# Mutating a nanobody against an Rpb7-like protein

The target is the RNA polymerase Rpb7-like N-terminal domain-containing protein from Palpitomonas bilix.

Target sequence: MFFVVKIRRSFVVPPKELHESLDQFIEEKLRSEVEGTCSARYGYILAMVEFEKNGPGKYQQGTGNIEYSITYEALVFRPFKGEVVDCVVENVTPMGFHGSVGPLRLFVNMEAADFDFNPTLKTYSSIDGVEIKKGSEVRVRLFGLNFSKDGYSAVASMTDDFLGVMTSG

Starting nanobody, numbered sequentially along the chain: EVQLVESGGGVVQPGGSLRLSCVASRINFRLAIMAWYRQTPGNQRDWLATIIPGGYTVYADSVKGRFTVSRDNAKNTVYLQMNSLRPEDTALYYCRDLKDGYWGQGTLVTVSS

The two are predicted to dock like this:
């Protein structure tokens, strides 16, 4: 679910930034551009760990800019189909509940579950006294994932053994 | 205006422990992805640990097993428990709100015999 990956990209530096603080400028600008972004290919970038310039750069005639090839290491959040995750319930509806794991938003269908929905309290309750409400921690398995630049979503289930509402340790 | 205030730094002997705190104000802390970095003179800031909403934590290999990140949403505070400290851990330690890109001012940790 969490990975360190190497990502290669170009980075254009204007002439006024070509001074002894160049690496600080690149670091600040690159971090601001990549951290907290969604990538369908790499995942959600949690942190830029480090970067390096791949050579001296390429002068651009007409502007005076220098184009660098940059390689940076990033910590990414990338969930996979079949993973078991612990989510926090954010919203409860008659069809089921919505939960989250960091930037991942997920839905669990409760229509076939042995839980009763209370529309006034916005809770699910089982005959065994187990309750699901906003703020509950639920262990689920992911079985459908959609990744885009705009966000990550999933469908999940709590019906398998060892899944469901988590007891406090 | 957003503020992140680190504290808990100081001088400690090798093998000792310190607990750093970072108090956040004027952010939605419950949804914040918080991280710790450190910096030595002449080097880039090194990522150490990240904690995301829901209690998931990830550590750099250099500190895994010795450092523990945690959060208290009621106090808008993220912690870094540092155990088995080494002279190499001497640095300025920063917390960060990852989503909005805010940094604290840092707290100095010195590990010396």
């Amino acid at each position: 679910m969490f990975f360190v990956v190497k990502i290669r990209r170009s980075f254009v530096v204007p002439p006024k930034e070509l001074h002894e603080s160049l690496d600080q400028f690149i670091e600040e600008k690159l971090r601001s551009e990549v951290e907290g972004t969604c990538s369908a290919r790499y995942g959600y970038i949690l942190a830029m760990v480090e970067f390096e310039k791949n050579g001296p750069g390429k002068y651009q005639q007409g502007t005076g800019n220098i184009e660098y090839s940059i390689t940076y290491e990033a910590l990414v959040f990338r969930p996979f189909k079949g993973e078991v995750v612990d989510c926090v319930v954010e919203n409860v509806t008659p069809m089921g509940f919505h939960g989250s794991v960091g930037p991942l938003r997920l839905f669990v269908n409760m229509e076939a579950a042995d839980f009763d929905f209370n529309p006034t309290l916005k809770t699910y309750s089982s005959i065994d006294g187990v309750e699901i409400k906003k703020g509950s921690e639920v262990r689920v398995r992911l079985f459908g994932l959609n990744f885009s630049k705009d966000g990550y979503s999933a469908v999940a289930s709590m019906t398998d053994d060892f899944l469901g509402v988590m007891t406090s340790g | 205006e957003v503020q992140l205030v680190e504290s808990g730094g100081g001088v400690v002997q090798p093998g000792g422990s310190l607990r750093l705190s970072c108090v956040a104000s004027r952010i939605n802390f419950r949804l914040a992805i918080m991280a710790w970095y450190r910096q030595t003179p002449g080097n880039q800031r090194d990522w150490l640990a990240t904690i995301i909403p829901g209690g998931y934590t990830v550590y750099a290999d250099s500190v895994k097993g010795r450092f523990t990140v945690s959060r208290d949403n009621a106090k808008n505070t993220v912690y870094l428990q540092m155990n088995s400290l080494r002279p190499e851990d001497t640095a300025l330690y920063y917390c960060r709100d990852l989503k909005d890109g805010y940094w604290g001012q840092g707290t100095l940790v010195t590990v010396s015999s």

Every structure and binding effect described here is a computational prediction, with nothing measured.

1. Does tryptophan in place of the binder's Val58 improve the fit with the target? No, predicted binding is far worse. In CDR2, the valine rests against the target's Phe2 and Leu75, both hydrophobic strand residues. Tryptophan offers much more nonpolar surface, but this candidate has no reliable docked arrangement, so there are no new contacts to explain the drop. The starting design remains the running best.

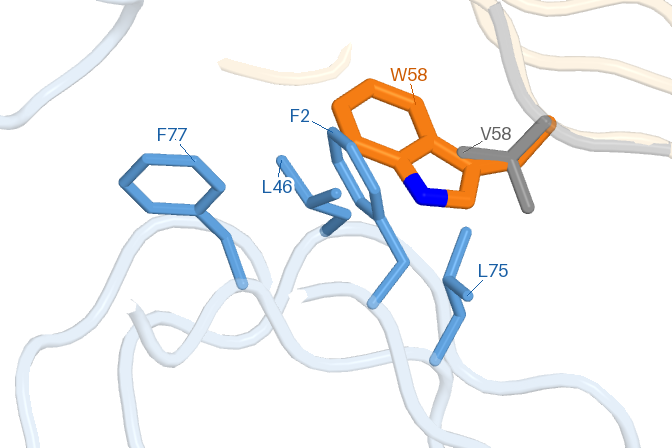
Tryptophan in place of Val58, laid onto the earlier design's pose near Phe2, Leu46 and Leu75, with the old side chain gray, the new one orange and target residues blue. Dashes in these pictures mark polar contacts in a single prediction; the text goes by what most predictions agree on, which may be fewer bonds.

2. Would tyrosine in place of the binder's Arg30 strengthen, weaken or preserve binding? Strengthen it, by this estimate. The arginine, in CDR1, has no steady partner on the target, whereas the tyrosine lies against the target's Val88 and Lys134. An aromatic ring suits both valine and the hydrocarbon stem of lysine, and removing a positive charge near that lysine may also help. Tyr30 joins the running best.

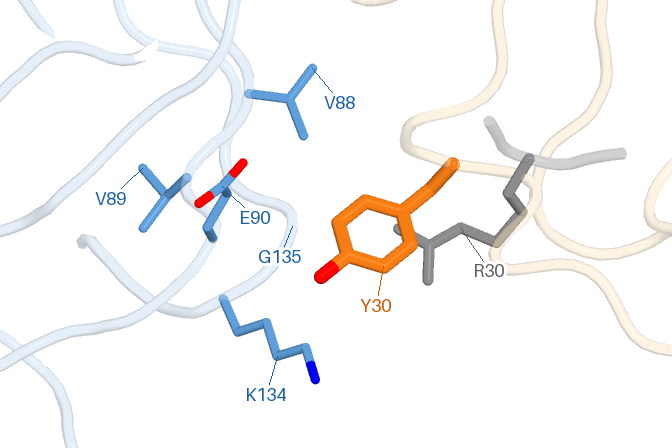
Tyrosine in place of Arg30, with the target's Val88, Glu90 and Lys134.

3. True or false: phenylalanine in place of the binder's Leu31 would favor binding. False; it is predicted to disfavor it. This CDR1 leucine touches the target's Glu90, and phenylalanine reaches Val88 as well. However, the binder's Tyr30 loses the target's Lys134, its Ile33 loses Tyr44, and its Gln44 loses a hydrogen bond to Glu27. The target's Arg31 gains a hydrogen bond from the binder's Tyr37 but also sits close to the binder's similarly charged Arg96. The local gain seems to cost too much elsewhere, and Leu31 stays.

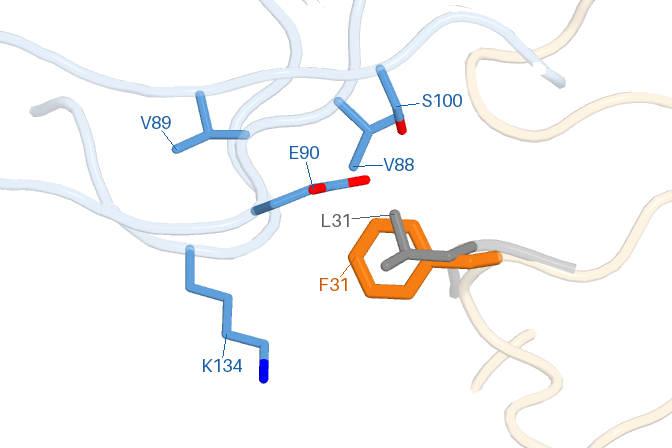
Phenylalanine in place of Leu31, with the target's Val88, Glu90 and Lys134.

4. With Tyr30 present, does tryptophan in place of the binder's Val58 change its hold on the target? Yes, the predicted hold is far weaker. The valine's contacts with the target's Phe2 and Leu75 again give way to a complex that cannot be placed with confidence. The CDR1 mutation does not make this candidate viable, and the running best keeps its valine.

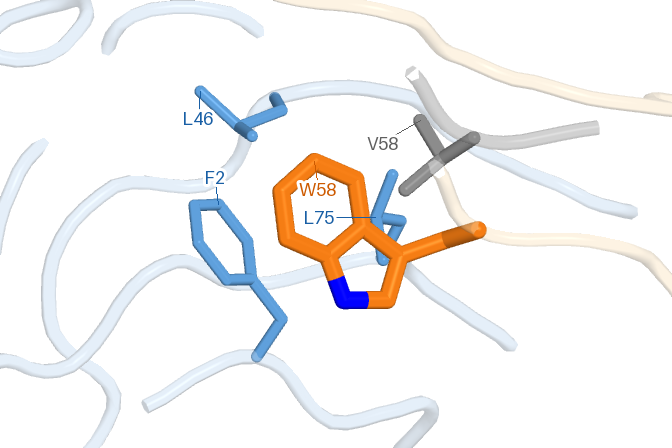
Tryptophan in place of Val58, with the target's Phe2, Leu46 and Leu75.

5. Does leucine in place of the binder's Ile52 make the surfaces more complementary? Yes, modelled binding improves. The CDR2 isoleucine sits against the target's Phe2 and Leu46. Leucine keeps both and adds Phe77 and Gly102, while the binder's neighboring Pro53 also meets Gly102. The two side chains are the same size, but leucine branches farther from the backbone, which probably lets it fill this hydrophobic patch better. Leu52 is carried forward.

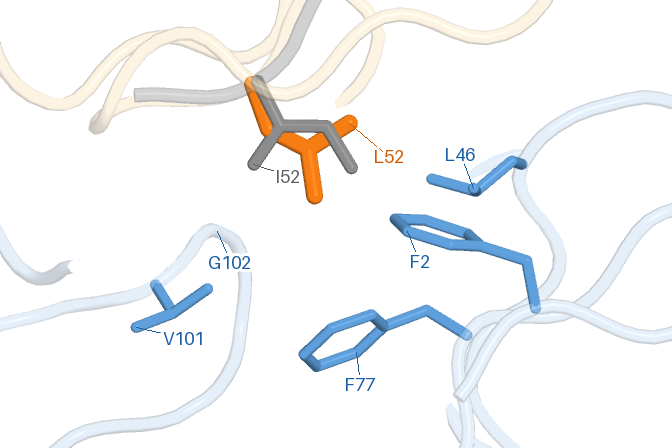
Leucine in place of Ile52, with the target's Phe2, Leu46, Phe77 and Gly102.

6. With Leu52 on board, is phenylalanine in place of the binder's Leu31 likely to strengthen, weaken or preserve binding? Weaken it, according to the prediction. As before, the ring adds the target's Val88 to leucine's contact with Glu90, and the binder's Tyr30 comes away from the target's Lys134. That repeated loss suggests that the adjacent rings compete for space around Val88. The mutation is dropped.

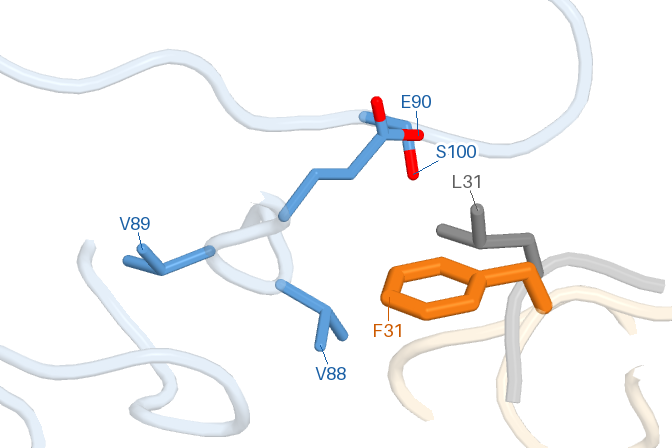
Phenylalanine in place of Leu31, with the target's Val88, Glu90 and Ser100.

7. True or false: relative to the running best, phenylalanine in place of the binder's Lys99 would help binding. False; the computed effect is strongly unfavorable. This CDR3 lysine only grazes the target's Tyr44. A ring could in principle stack there, but the candidate yields no trustworthy binding position. The lysine's slim contact does not explain so large a loss, and Lys99 is retained.

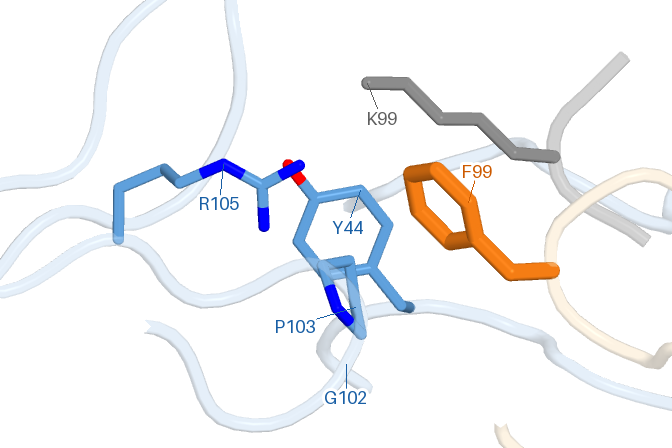
Phenylalanine in place of Lys99, with the target's Tyr44, Pro103 and Arg105.

8. If we put glycine in place of the binder's Tyr30, does it grip the target any differently? Yes, it is expected to lose much of its grip. Glycine has no side chain to lay against the target's Val88 and Lys134, and how the candidate docks becomes uncertain. The starting arginine manages without those contacts, so glycine's extra backbone flexibility may also be unsettling CDR1. Tyr30 stays.

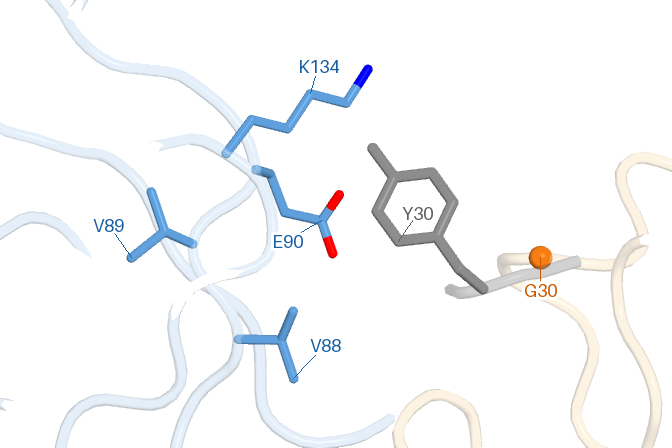
Glycine in place of Tyr30, with the target's Val88 and Lys134.

9. Does tryptophan in place of the binder's Lys99 give a better match to the target? No, binding worsens sharply in the prediction. Where lysine brushes the target's Tyr44, tryptophan leans on the loop at Gly102 and Pro103, and the whole nanobody shifts. Its framework Gln44 picks up the target's Glu50 and Phe51, including a backbone hydrogen bond, but its Tyr30, Ile33 and Tyr37 lose the target's Lys134, Tyr44 and Arg31, respectively. Taken with phenylalanine, this suggests that a bulky ring here disturbs how the binder sits. The running best is unchanged.

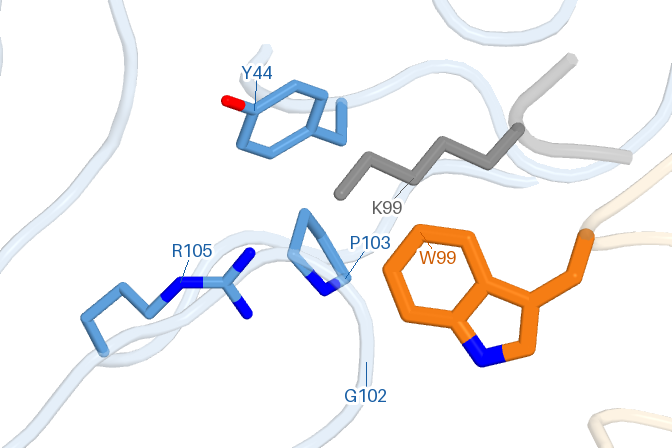
Tryptophan in place of Lys99, with the target's Tyr44, Gly102 and Pro103.

10. What is the best estimate for histidine in place of the binder's Leu31: stronger, weaker or similar binding? Much weaker, by this estimate. Leucine lies against the target's Glu90, and although histidine could conceivably hydrogen-bond to that glutamate, no convincing complex emerges. Both rings tried here fare worse than leucine, so the position may prefer an aliphatic shape. Leu31 is kept.

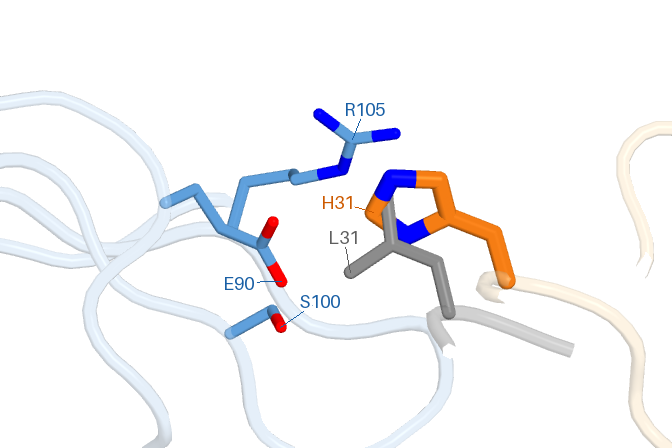
Histidine in place of Leu31, with the target's Glu90, Ser100 and Arg105.

11. True or false: methionine in place of the binder's Val58 would promote binding. False; it is predicted to hurt badly. Methionine touches the same target residues as valine, Phe2 and Leu75, so its length buys no new partner. Elsewhere, the binder's Ile33 loses the target's Tyr44, and its Tyr37 loses both Arg31 and a hydrogen bond to Glu35. The binder's Gln44 gains packing and a backbone hydrogen bond at the target's Phe51, but its Asp46 nears the target's Glu50, another negative charge. These distant changes probably account for the drop, and the candidate is set aside.

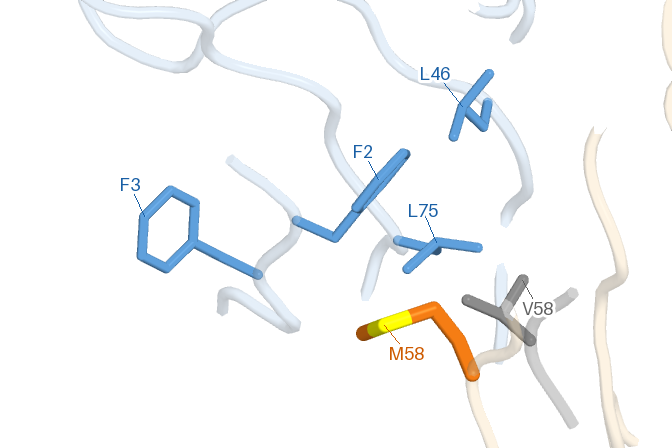
Methionine in place of Val58, with the target's Phe2, Leu46 and Leu75.

12. Swap in histidine in place of the binder's Tyr56, and does the hold change? Not really; it is modelled as about the same. This CDR2 tyrosine contacts the target's Met1, Phe2, Asp86 and Val101 and hydrogen-bonds to the Asp86 backbone. Histidine keeps that bond and most of the packing, trading Val101 for Val85. The binder's Ile33 gains the target's Pro103, while its Leu52 loses Leu46 and Gly102. Either ring with a hydrogen-bond donor seems able to do this job, and the running best keeps Tyr56.

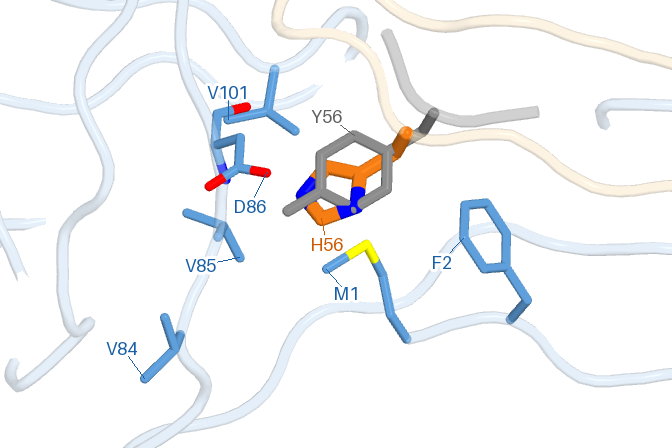
Histidine in place of Tyr56, with the target's Met1, Phe2, Val85, Asp86 and Val101.

13. Does serine in place of the binder's Arg96 improve complementarity? No, computed binding is much worse. The CDR3 arginine forms a salt bridge with Glu35 in a target loop. Serine has neither the charge nor the reach to replace it, and the candidate finds no dependable seat on the target. The salt bridge is likely an anchor, and Arg96 remains.

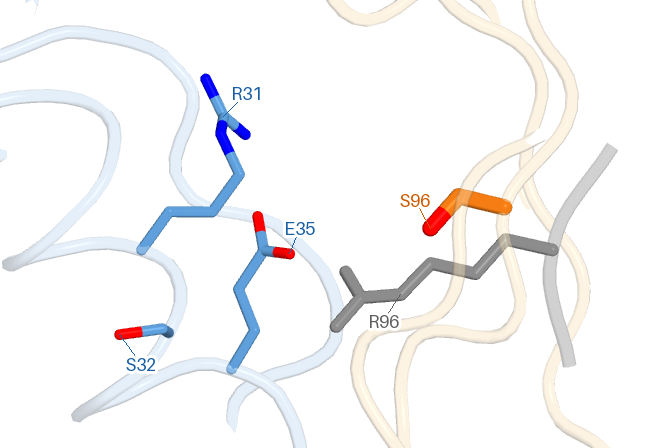
Serine in place of Arg96, with the target's Arg31, Ser32 and Glu35.

14. Should we expect isoleucine in place of the binder's Thr50 to strengthen, weaken or preserve binding? Weaken it, the prediction says. The CDR2 threonine only just reaches the target's Leu46. Isoleucine settles against it, and the binder's Leu31 gains the target's Val88. But the binder's Leu52 loses Leu46, its Ile33 loses Tyr44 and its Tyr37 loses Arg31. The larger side chain appears to take over a contact its neighbor already supplies, so Thr50 stays.

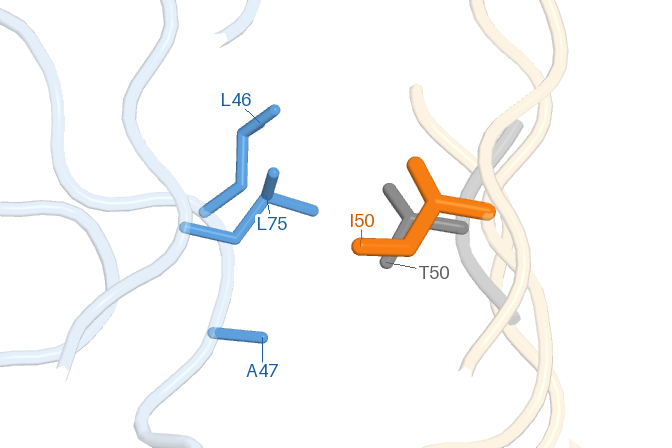
Isoleucine in place of Thr50, with the target's Leu46, Ala47 and Leu75.

15. True or false: threonine in place of the binder's Pro53 would favor binding. True, as predicted here. The CDR2 proline simply rests on the target's Gly102, while threonine hydrogen-bonds to the backbone at both Ser100 and Gly102. Proline has no hydrogen-bond donor, and threonine brings a hydroxyl and a backbone NH, which plausibly suit this exposed stretch of main chain. Thr53 enters the running best.

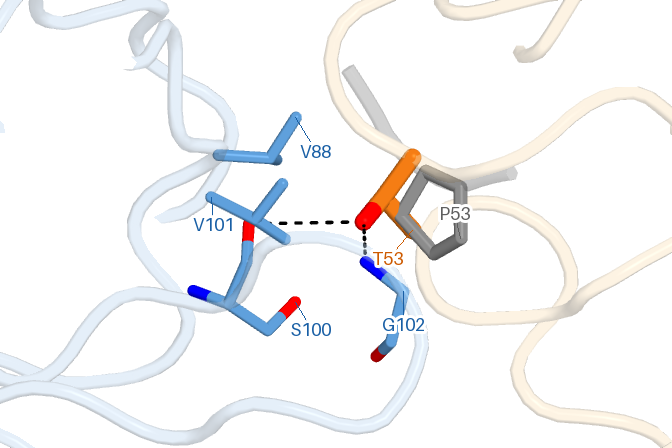
Threonine in place of Pro53, with the target's Ser100, Val101 and Gly102.

16. With glutamate in place of the binder's Leu52, does it hold on any differently? Yes, its modelled hold is far poorer. Leucine nestles among the target's Phe2, Leu46, Phe77 and Gly102, whereas the glutamate candidate has no well-defined bound position. Burying a negative charge in that hydrophobic patch, with no positive partner, is the likely problem. Leu52 is retained.

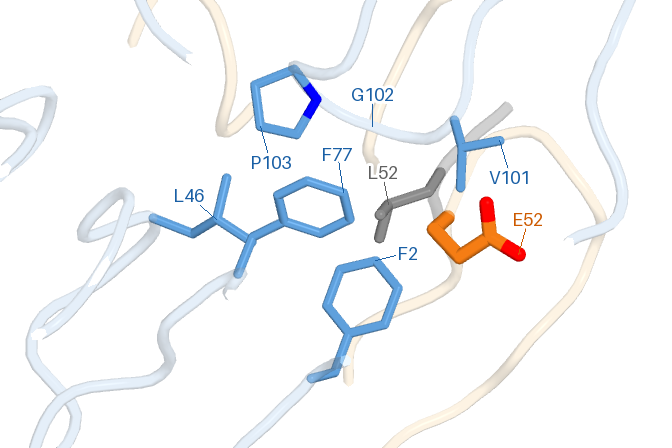
Glutamate in place of Leu52, with the target's Phe2, Leu46, Phe77 and Gly102.

17. Alongside Tyr30, Leu52 and Thr53, does tryptophan in place of the binder's Val58 improve the fit? Yes, predicted binding improves. Tryptophan keeps valine's contacts with the target's Phe2 and Leu75 and extends to Leu46. The binder's Tyr30 gains the target's Glu90 and a backbone hydrogen bond to Ser100, while its Leu31 moves from Glu90 to Arg105. The binder's Ile33 and Trp47 give up the target's Gly102 and Val49, respectively. Since this mutation's earlier setbacks, Leu52 and Thr53 have arrived and may seat CDR2 so that the ring fits, though no candidate separates their roles. Trp58 is kept.

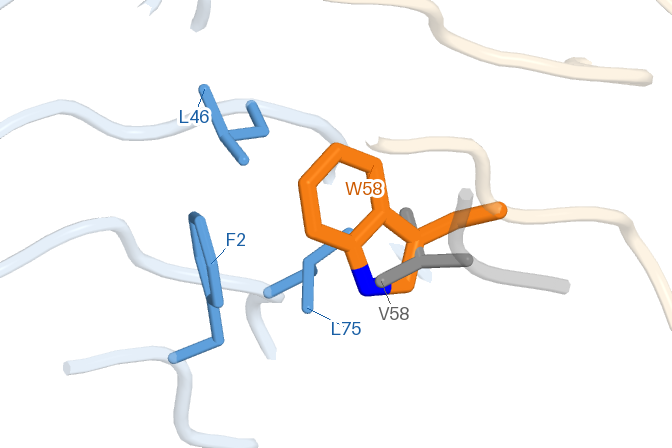
Tryptophan in place of Val58, with the target's Phe2, Leu46 and Leu75.

That last candidate is the best overall. It carries Tyr30, Leu52, Thr53 and Trp58, has a confidently modelled interface, and is predicted to bind far better than the starting nanobody.

Final sequence: EVQLVESGGGVVQPGGSLRLSCVASRINFYLAIMAWYRQTPGNQRDWLATILTGGYTWYADSVKGRFTVSRDNAKNTVYLQMNSLRPEDTALYYCRDLKDGYWGQGTLVTVSS

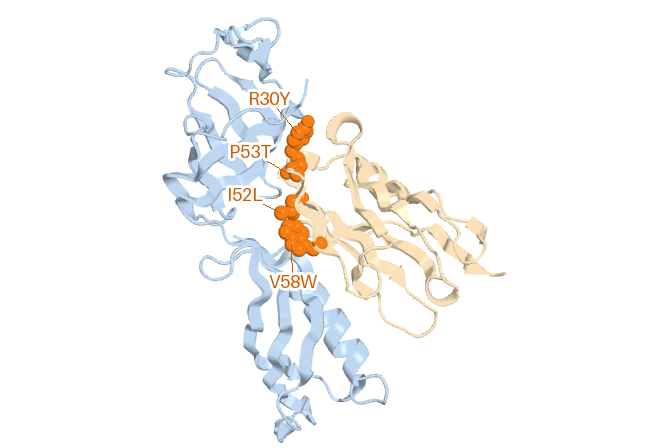
The whole final complex, with the target pale blue, the binder pale orange and the side chains that differ from the start as orange spheres.

So what does this target want from a binder? The predictions favor nonpolar cover for its Phe2, Leu46 and Leu75, supplied by leucine at binder position 52 and tryptophan at 58, the latter only once the surrounding CDR2 has changed. They also favor hydrogen bonds to the target's backbone: threonine at binder position 53 serves the Ser100 to Gly102 stretch, and tyrosine or histidine at 56 serves Asp86.

Around that core, the models prefer tyrosine at binder position 30, against the target's Val88, Glu90 and Lys134, with leucine beside it at 31. The target's Glu35 calls for a positive partner in the binder's Arg96, accompanied by a hydrogen bond from framework Tyr37. The binder's Ile33 on the target's Tyr44 also looks worth protecting, since several weaker candidates lose that contact.

The predictions argue against a negative charge at binder position 52, glycine at 30, serine at 96, and aromatic rings at 31 or 99. Isoleucine at 50 and methionine at 58 also fare poorly where they are tried. Throughout, a new contact tends to pay off only when the rest of the interface can accommodate it.